# Side-chain swaps in a minibinder against an SMI1/KNR4 family protein

A phenylalanine sits on a strand of the target, an SMI1/KNR4 family protein from Burkholderia, amid aliphatic side chains and acidic loops. A 75-residue minibinder faces this site with its second and third helices.

Target sequence: MEVGKFANCASGISVVDFENVEKDLGYTLPVAFRVQYLASNGGNPVNALFKNEDCGEPLEVVGFYPIKYNTSAYETKDSLLLEHYRVMFGRGVIPANLLPFAHDPGGNFFCIDMSDGEVVFYATDALDPDLSAEENHAAVQIVLASSFESFMNQLSGDANFDSSEWPED

Starting binder: NELLERARRLLERLEEALESGRFEEYLARTRAIMERLRAEARESGDPEMLREYRRLAFAYYRLMREYVRKIKRQR

All structures and outcomes here come from computation, and none has been measured in an experiment. Each trial makes one swap in the parent sequence, meaning the best binder so far.

## Trial 1: F58->I

Can isoleucine stand in for F58 on binder helix 3? Predicted affinity is lower, so the parent sequence stays. The phenylalanine rests against target C55, L59, F121, I142 and L144, whereas the variant cannot be placed reliably. A shorter, branched side chain probably cannot span this hydrophobic patch.

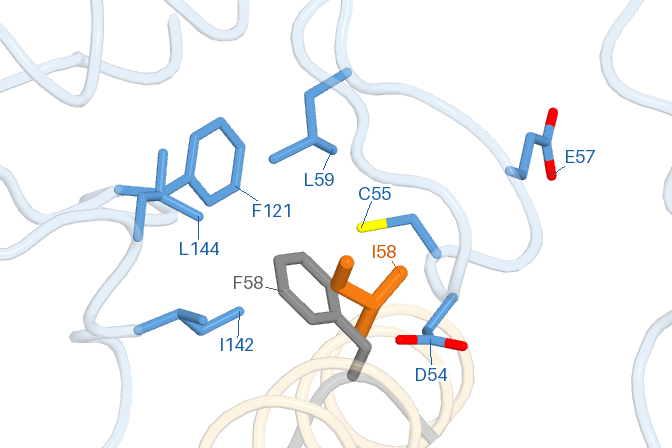
F58->I is shown with the old side chain in gray, the new one in orange and target residues, including L59, F121 and I142, in blue. In every panel, a dashed line is a polar contact in that particular model; the description keeps to bonds found in a majority of the models.

## Trial 2: Y61->L

What happens when Y61, a turn further along, becomes leucine? The swap lowers predicted affinity and is dropped. Tyrosine lies against target F121, A123, D125, A126 and I142 and hydrogen bonds to D125. With leucine the binding arrangement is uncertain, which suggests that hydrophobicity alone cannot replace the ring and its hydroxyl.

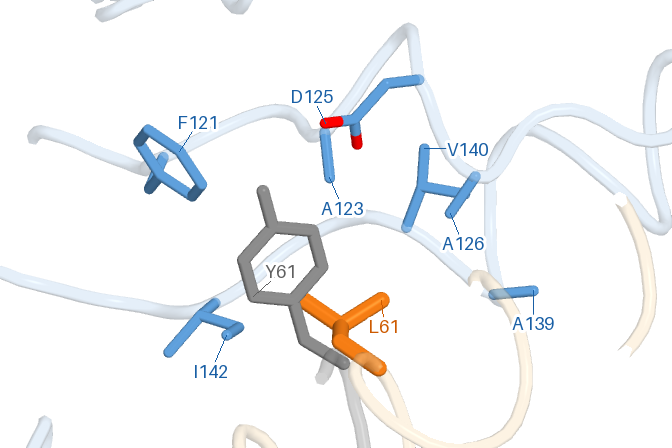
Y61->L is shown beside target F121, D125 and I142.

## Trial 3: Y61->N

How does polar asparagine fare in place of Y61? Predicted affinity is far lower, and tyrosine stays. No dependable complex emerges. Asparagine can form hydrogen bonds, but it likely lacks both the reach toward target D125 and the nonpolar surface that leucine partly preserves.

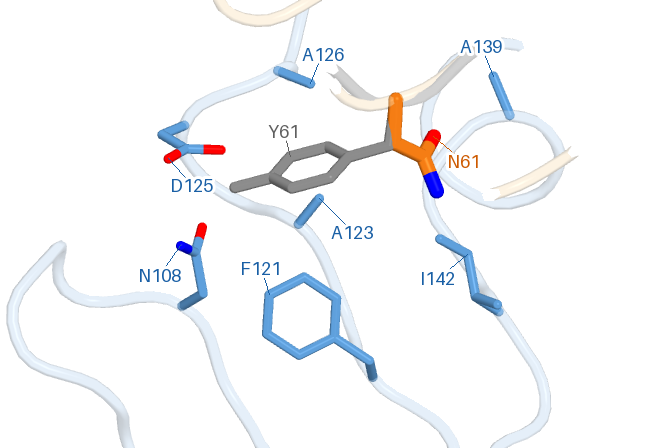
Y61->N is laid onto the parent sequence's pose near target F121, D125 and I142.

## Trial 4: R62->E

Does reversing a charge on helix 3 with R62->E matter? Predicted affinity is about the same, and the swap is not kept. Arginine hydrogen bonds to the backbone of target C55, while glutamate finds no lasting partner. Gains elsewhere may compensate: binder R51 forms a salt bridge with target D54, and binder R54 hydrogen bonds to the backbone of target L144.

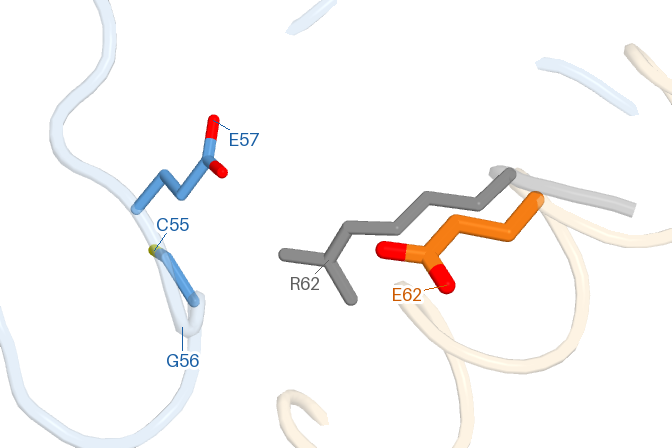
R62->E appears with target C55, G56 and E57.

## Trial 5: V68->A

What follows from trimming V68, late in helix 3, to alanine? The result is far lower predicted affinity, so valine remains. It nestles against target A126 and D128, and the alanine variant has no trustworthy placement. Valine's extra methyl groups may be needed to seat this end of the helix.

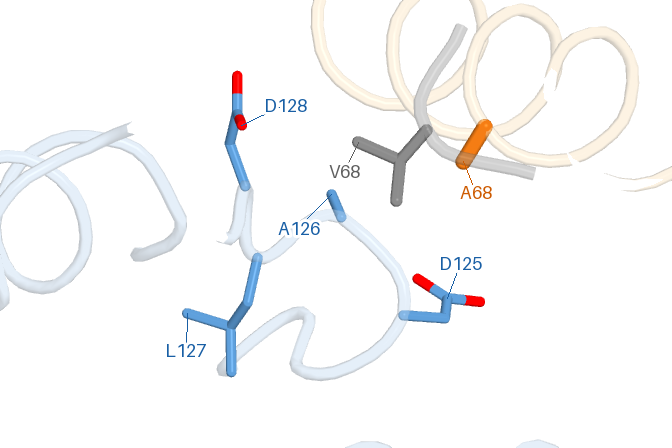
V68->A is laid onto the parent sequence's pose beside target A126 and D128.

## Trial 6: R42->Y

How does tyrosine compare with R42 on helix 2? It gives far lower predicted affinity and is discarded. Arginine forms salt bridges with target D116 and E118, which neutral tyrosine cannot reproduce. Lost charge pairing is a plausible cause, although the variant's position is too uncertain to confirm it.

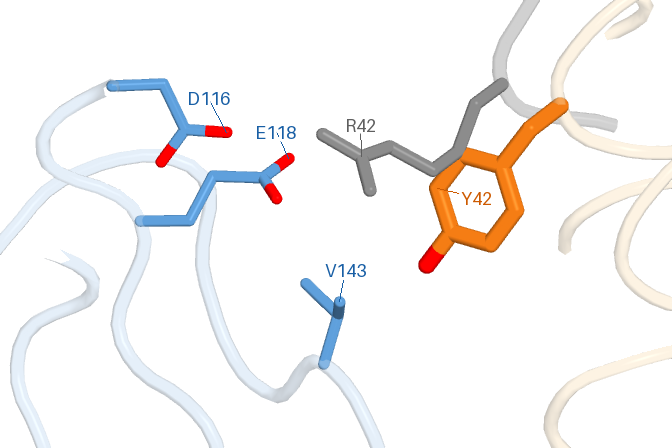
R42->Y is drawn with target D116, E118 and V143.

## Trial 7: R54->F

What if R54 on binder helix 3 becomes phenylalanine? Predicted affinity is far lower, leaving the parent sequence in place. The arginine leans on target D54 and forms a salt bridge with it, while the variant settles into no clear arrangement. A rigid, nonpolar ring presumably suits this acidic loop poorly.

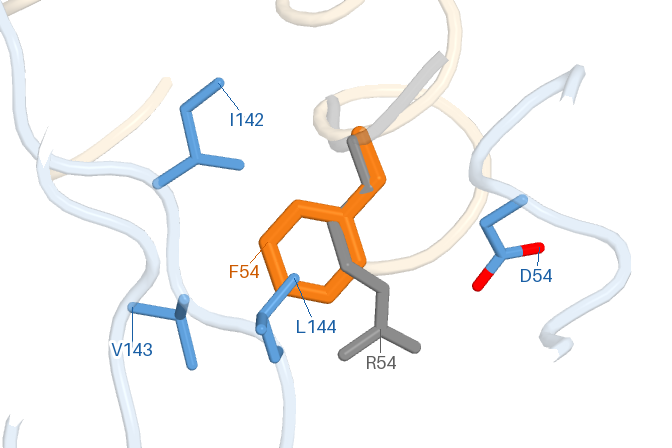
R54->F is laid onto the parent sequence's pose near target D54, V143 and L144.

## Trial 8: R65->K

Does the kind of positive side chain matter when R65 on helix 3 becomes lysine? Predicted affinity is essentially unchanged, and arginine is retained. Both residues lie against target D125, with lysine adding a salt bridge. Binder L50 also meets target V143, and binder R54 engages target L144, yet these additions bring no clear benefit.

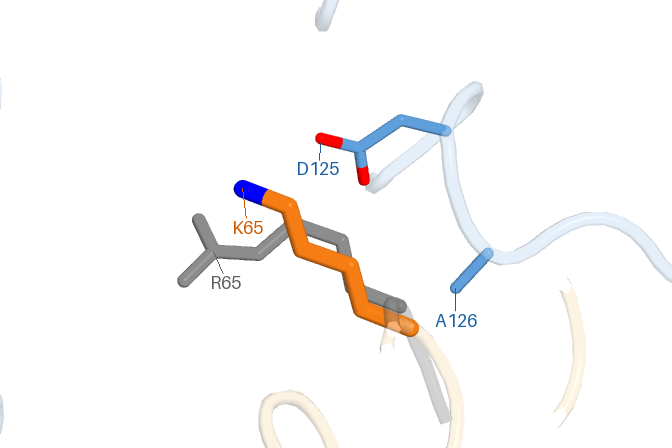
R65->K is shown next to target D125 and A126.

## Trial 9: R31->Q

What does replacing R31 on helix 2 with glutamine do? Predicted affinity is higher, and Q31 enters the parent sequence. Arginine touches target L131 and A139. Glutamine keeps the A139 contact and hydrogen bonds to the backbone of target A138, so its shorter, neutral side chain may fit this target helix better. Elsewhere, binder R54 gains a hydrogen bond to the backbone of target L144, while binder K72 stops packing against target D128 and binder R75 loses its salt bridge to target D130.

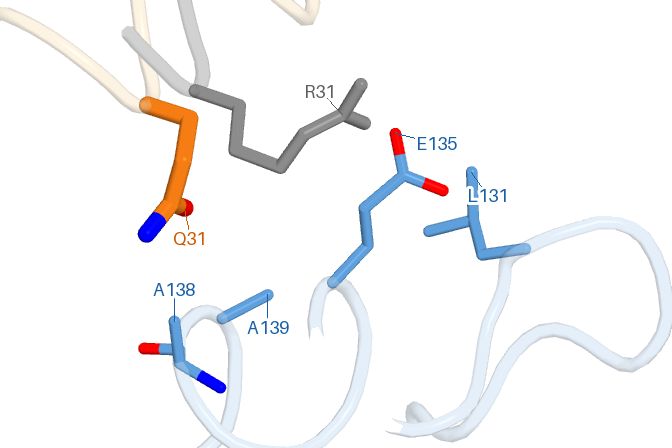
R31->Q appears with target L131, A138 and A139.

## Trial 10: F58->A

How does the new parent sequence respond when F58 becomes alanine? Predicted affinity is lower, so phenylalanine stays. The binder adopts a different pose, with alanine against target P105, away from the patch around F121 and I142. As with isoleucine, the likely problem is too little side chain to cover that patch.

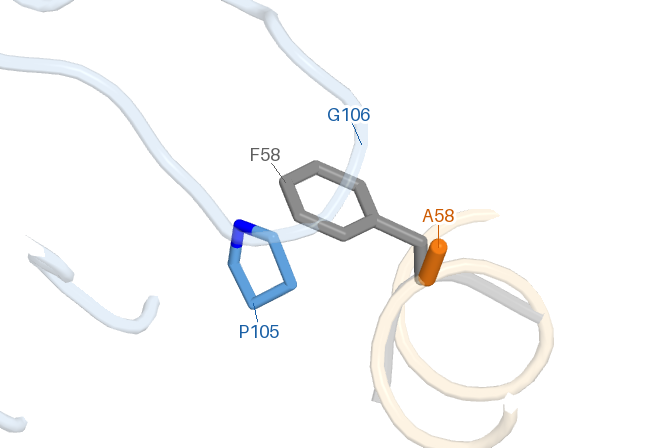
F58->A is shown with the old binder laid onto the new pose, near target P105 and G106.

## Trial 11: I71->K

What comes of putting lysine in place of I71, near the end of helix 3? This swap yields higher predicted affinity and is carried forward. Isoleucine has no persistent contact with the target, whereas lysine forms salt bridges with target D128 and D130. Matching the charge of this loop probably helps, though binder Y53 also gains a hydrogen bond to the backbone of target V143.

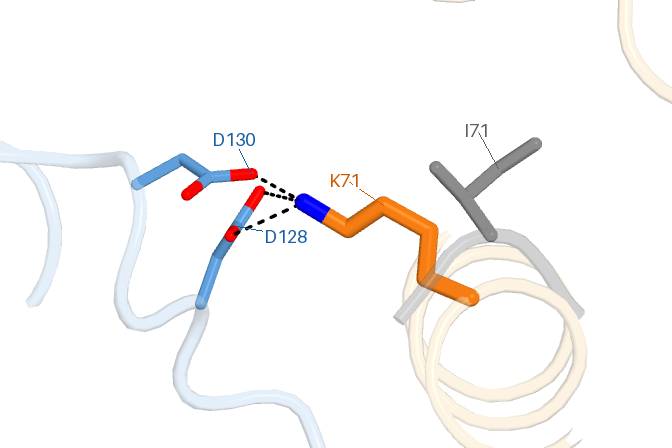
I71->K is drawn beside target D128 and D130.

## Trial 12: R65->Y

Can tyrosine take over from binder R65? Predicted affinity holds about level, and the parent sequence is unchanged. Like arginine, tyrosine rests on target D125. Binder R54 and R55 pick up contacts with target F50 and C55, respectively, while binder F58 loses target C55 and binder V68 loses target A126. Together with the lysine trial, this suggests that position 65 tolerates varied large side chains, charged or not.

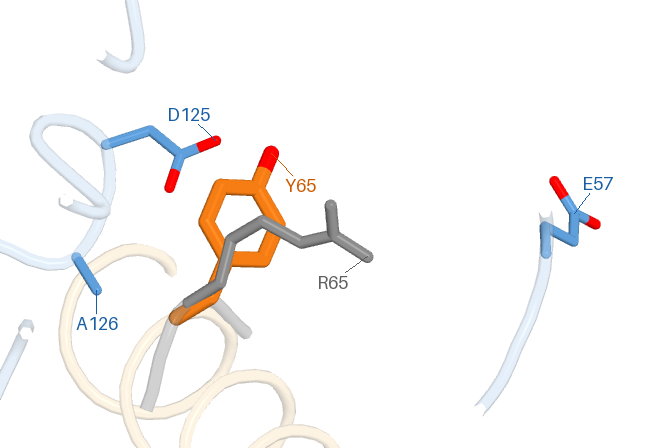
R65->Y appears with target E57, D125 and A126.

## Trial 13: Y53->M

What is the effect of exchanging Y53 on binder helix 3 for methionine? Predicted affinity ends up far lower, and tyrosine is kept. It presses against target V143 and hydrogen bonds to its backbone, while methionine holds no stable contact. Binder Q31 also loses target A138 and A139, and binder R38 loses its salt bridge to target E118, although binder R54 regains target D54. The tyrosine may therefore help hold helix 2 in position as well.

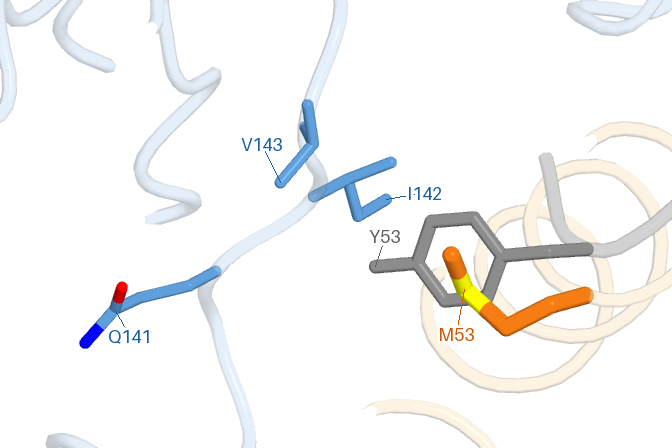
Y53->M is shown with target Q141, I142 and V143.

## Trial 14: Y60->R

What changes when Y60 on helix 3 becomes arginine? Predicted affinity is higher, so R60 joins the parent sequence. Either side chain only grazes target A139. Binder Y53 gains contact with target I142, binder Q31 shifts its packing from target A139 to A138, and binder E24 comes near the like-charged target D128. These contacts do not clearly explain the gain.

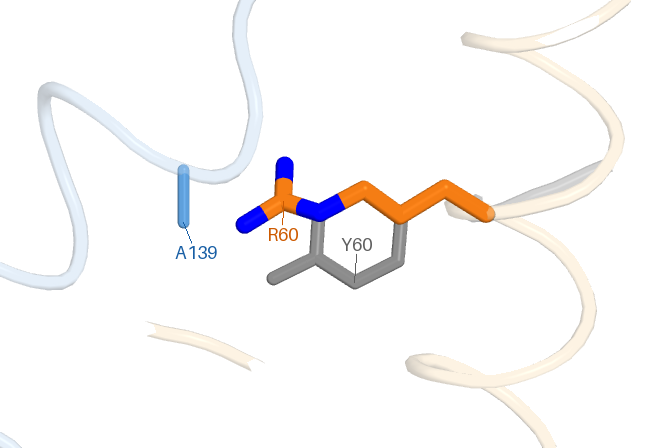
Y60->R is drawn near target A139.

## Trial 15: Y67->H

Does histidine in place of Y67 on helix 3 make a difference? Predicted affinity stays much the same, and the swap is left out. Both rings merely brush target D128, which probably leaves little to gain or lose.

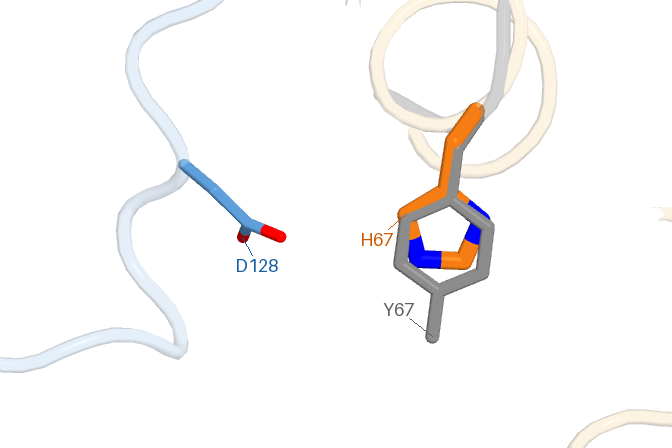
Y67->H appears beside target D128.

## The design with R31->Q, Y60->R and I71->K

The best design in the series carries these three swaps, and its predicted affinity is far higher than that of the starting binder.

Final binder: NELLERARRLLERLEEALESGRFEEYLARTQAIMERLRAEARESGDPEMLREYRRLAFARYRLMREYVRKKKRQR

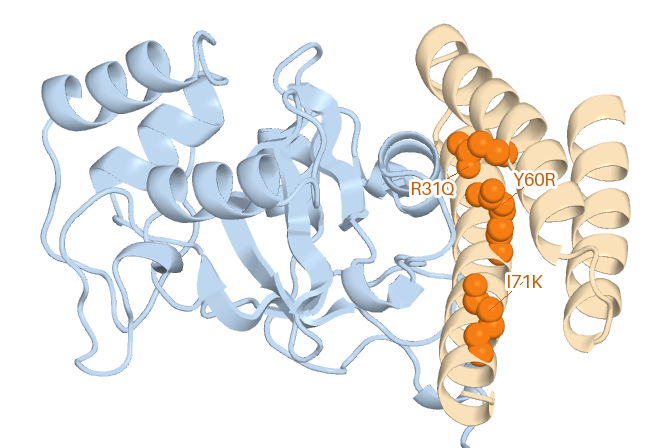
The final complex has the target in pale blue and the binder in pale orange, with the side chains from R31->Q, Y60->R and I71->K as orange spheres.

## What this target wants

The predictions favor an aromatic core on binder helix 3. F58 covers the patch around target L59, F121 and I142, while Y61 and Y53 combine packing with hydrogen bonds to target D125 and the V143 backbone, respectively. Binder V68 supplies nonpolar bulk against target A126.

Around that core, they favor positive side chains near the target's acids, notably binder K71 facing target D128 and D130. Arginine is preferred to the aromatics tried at binder positions 42, 54 and 60, although in the final complex R42 has no steady contact, R54 lies against target F50, V143 and L144, and the advantage of R60 is unexplained. At binder position 31, they favor glutamine, which reaches the backbone of target A138.

Binder positions 62, 65 and 67 tolerate the swaps tried. To preserve predicted affinity, avoid shrinking binder F58 or V68, replacing Y53 or Y61 with nonaromatic residues, or trading R42 or R54 for an aromatic ring.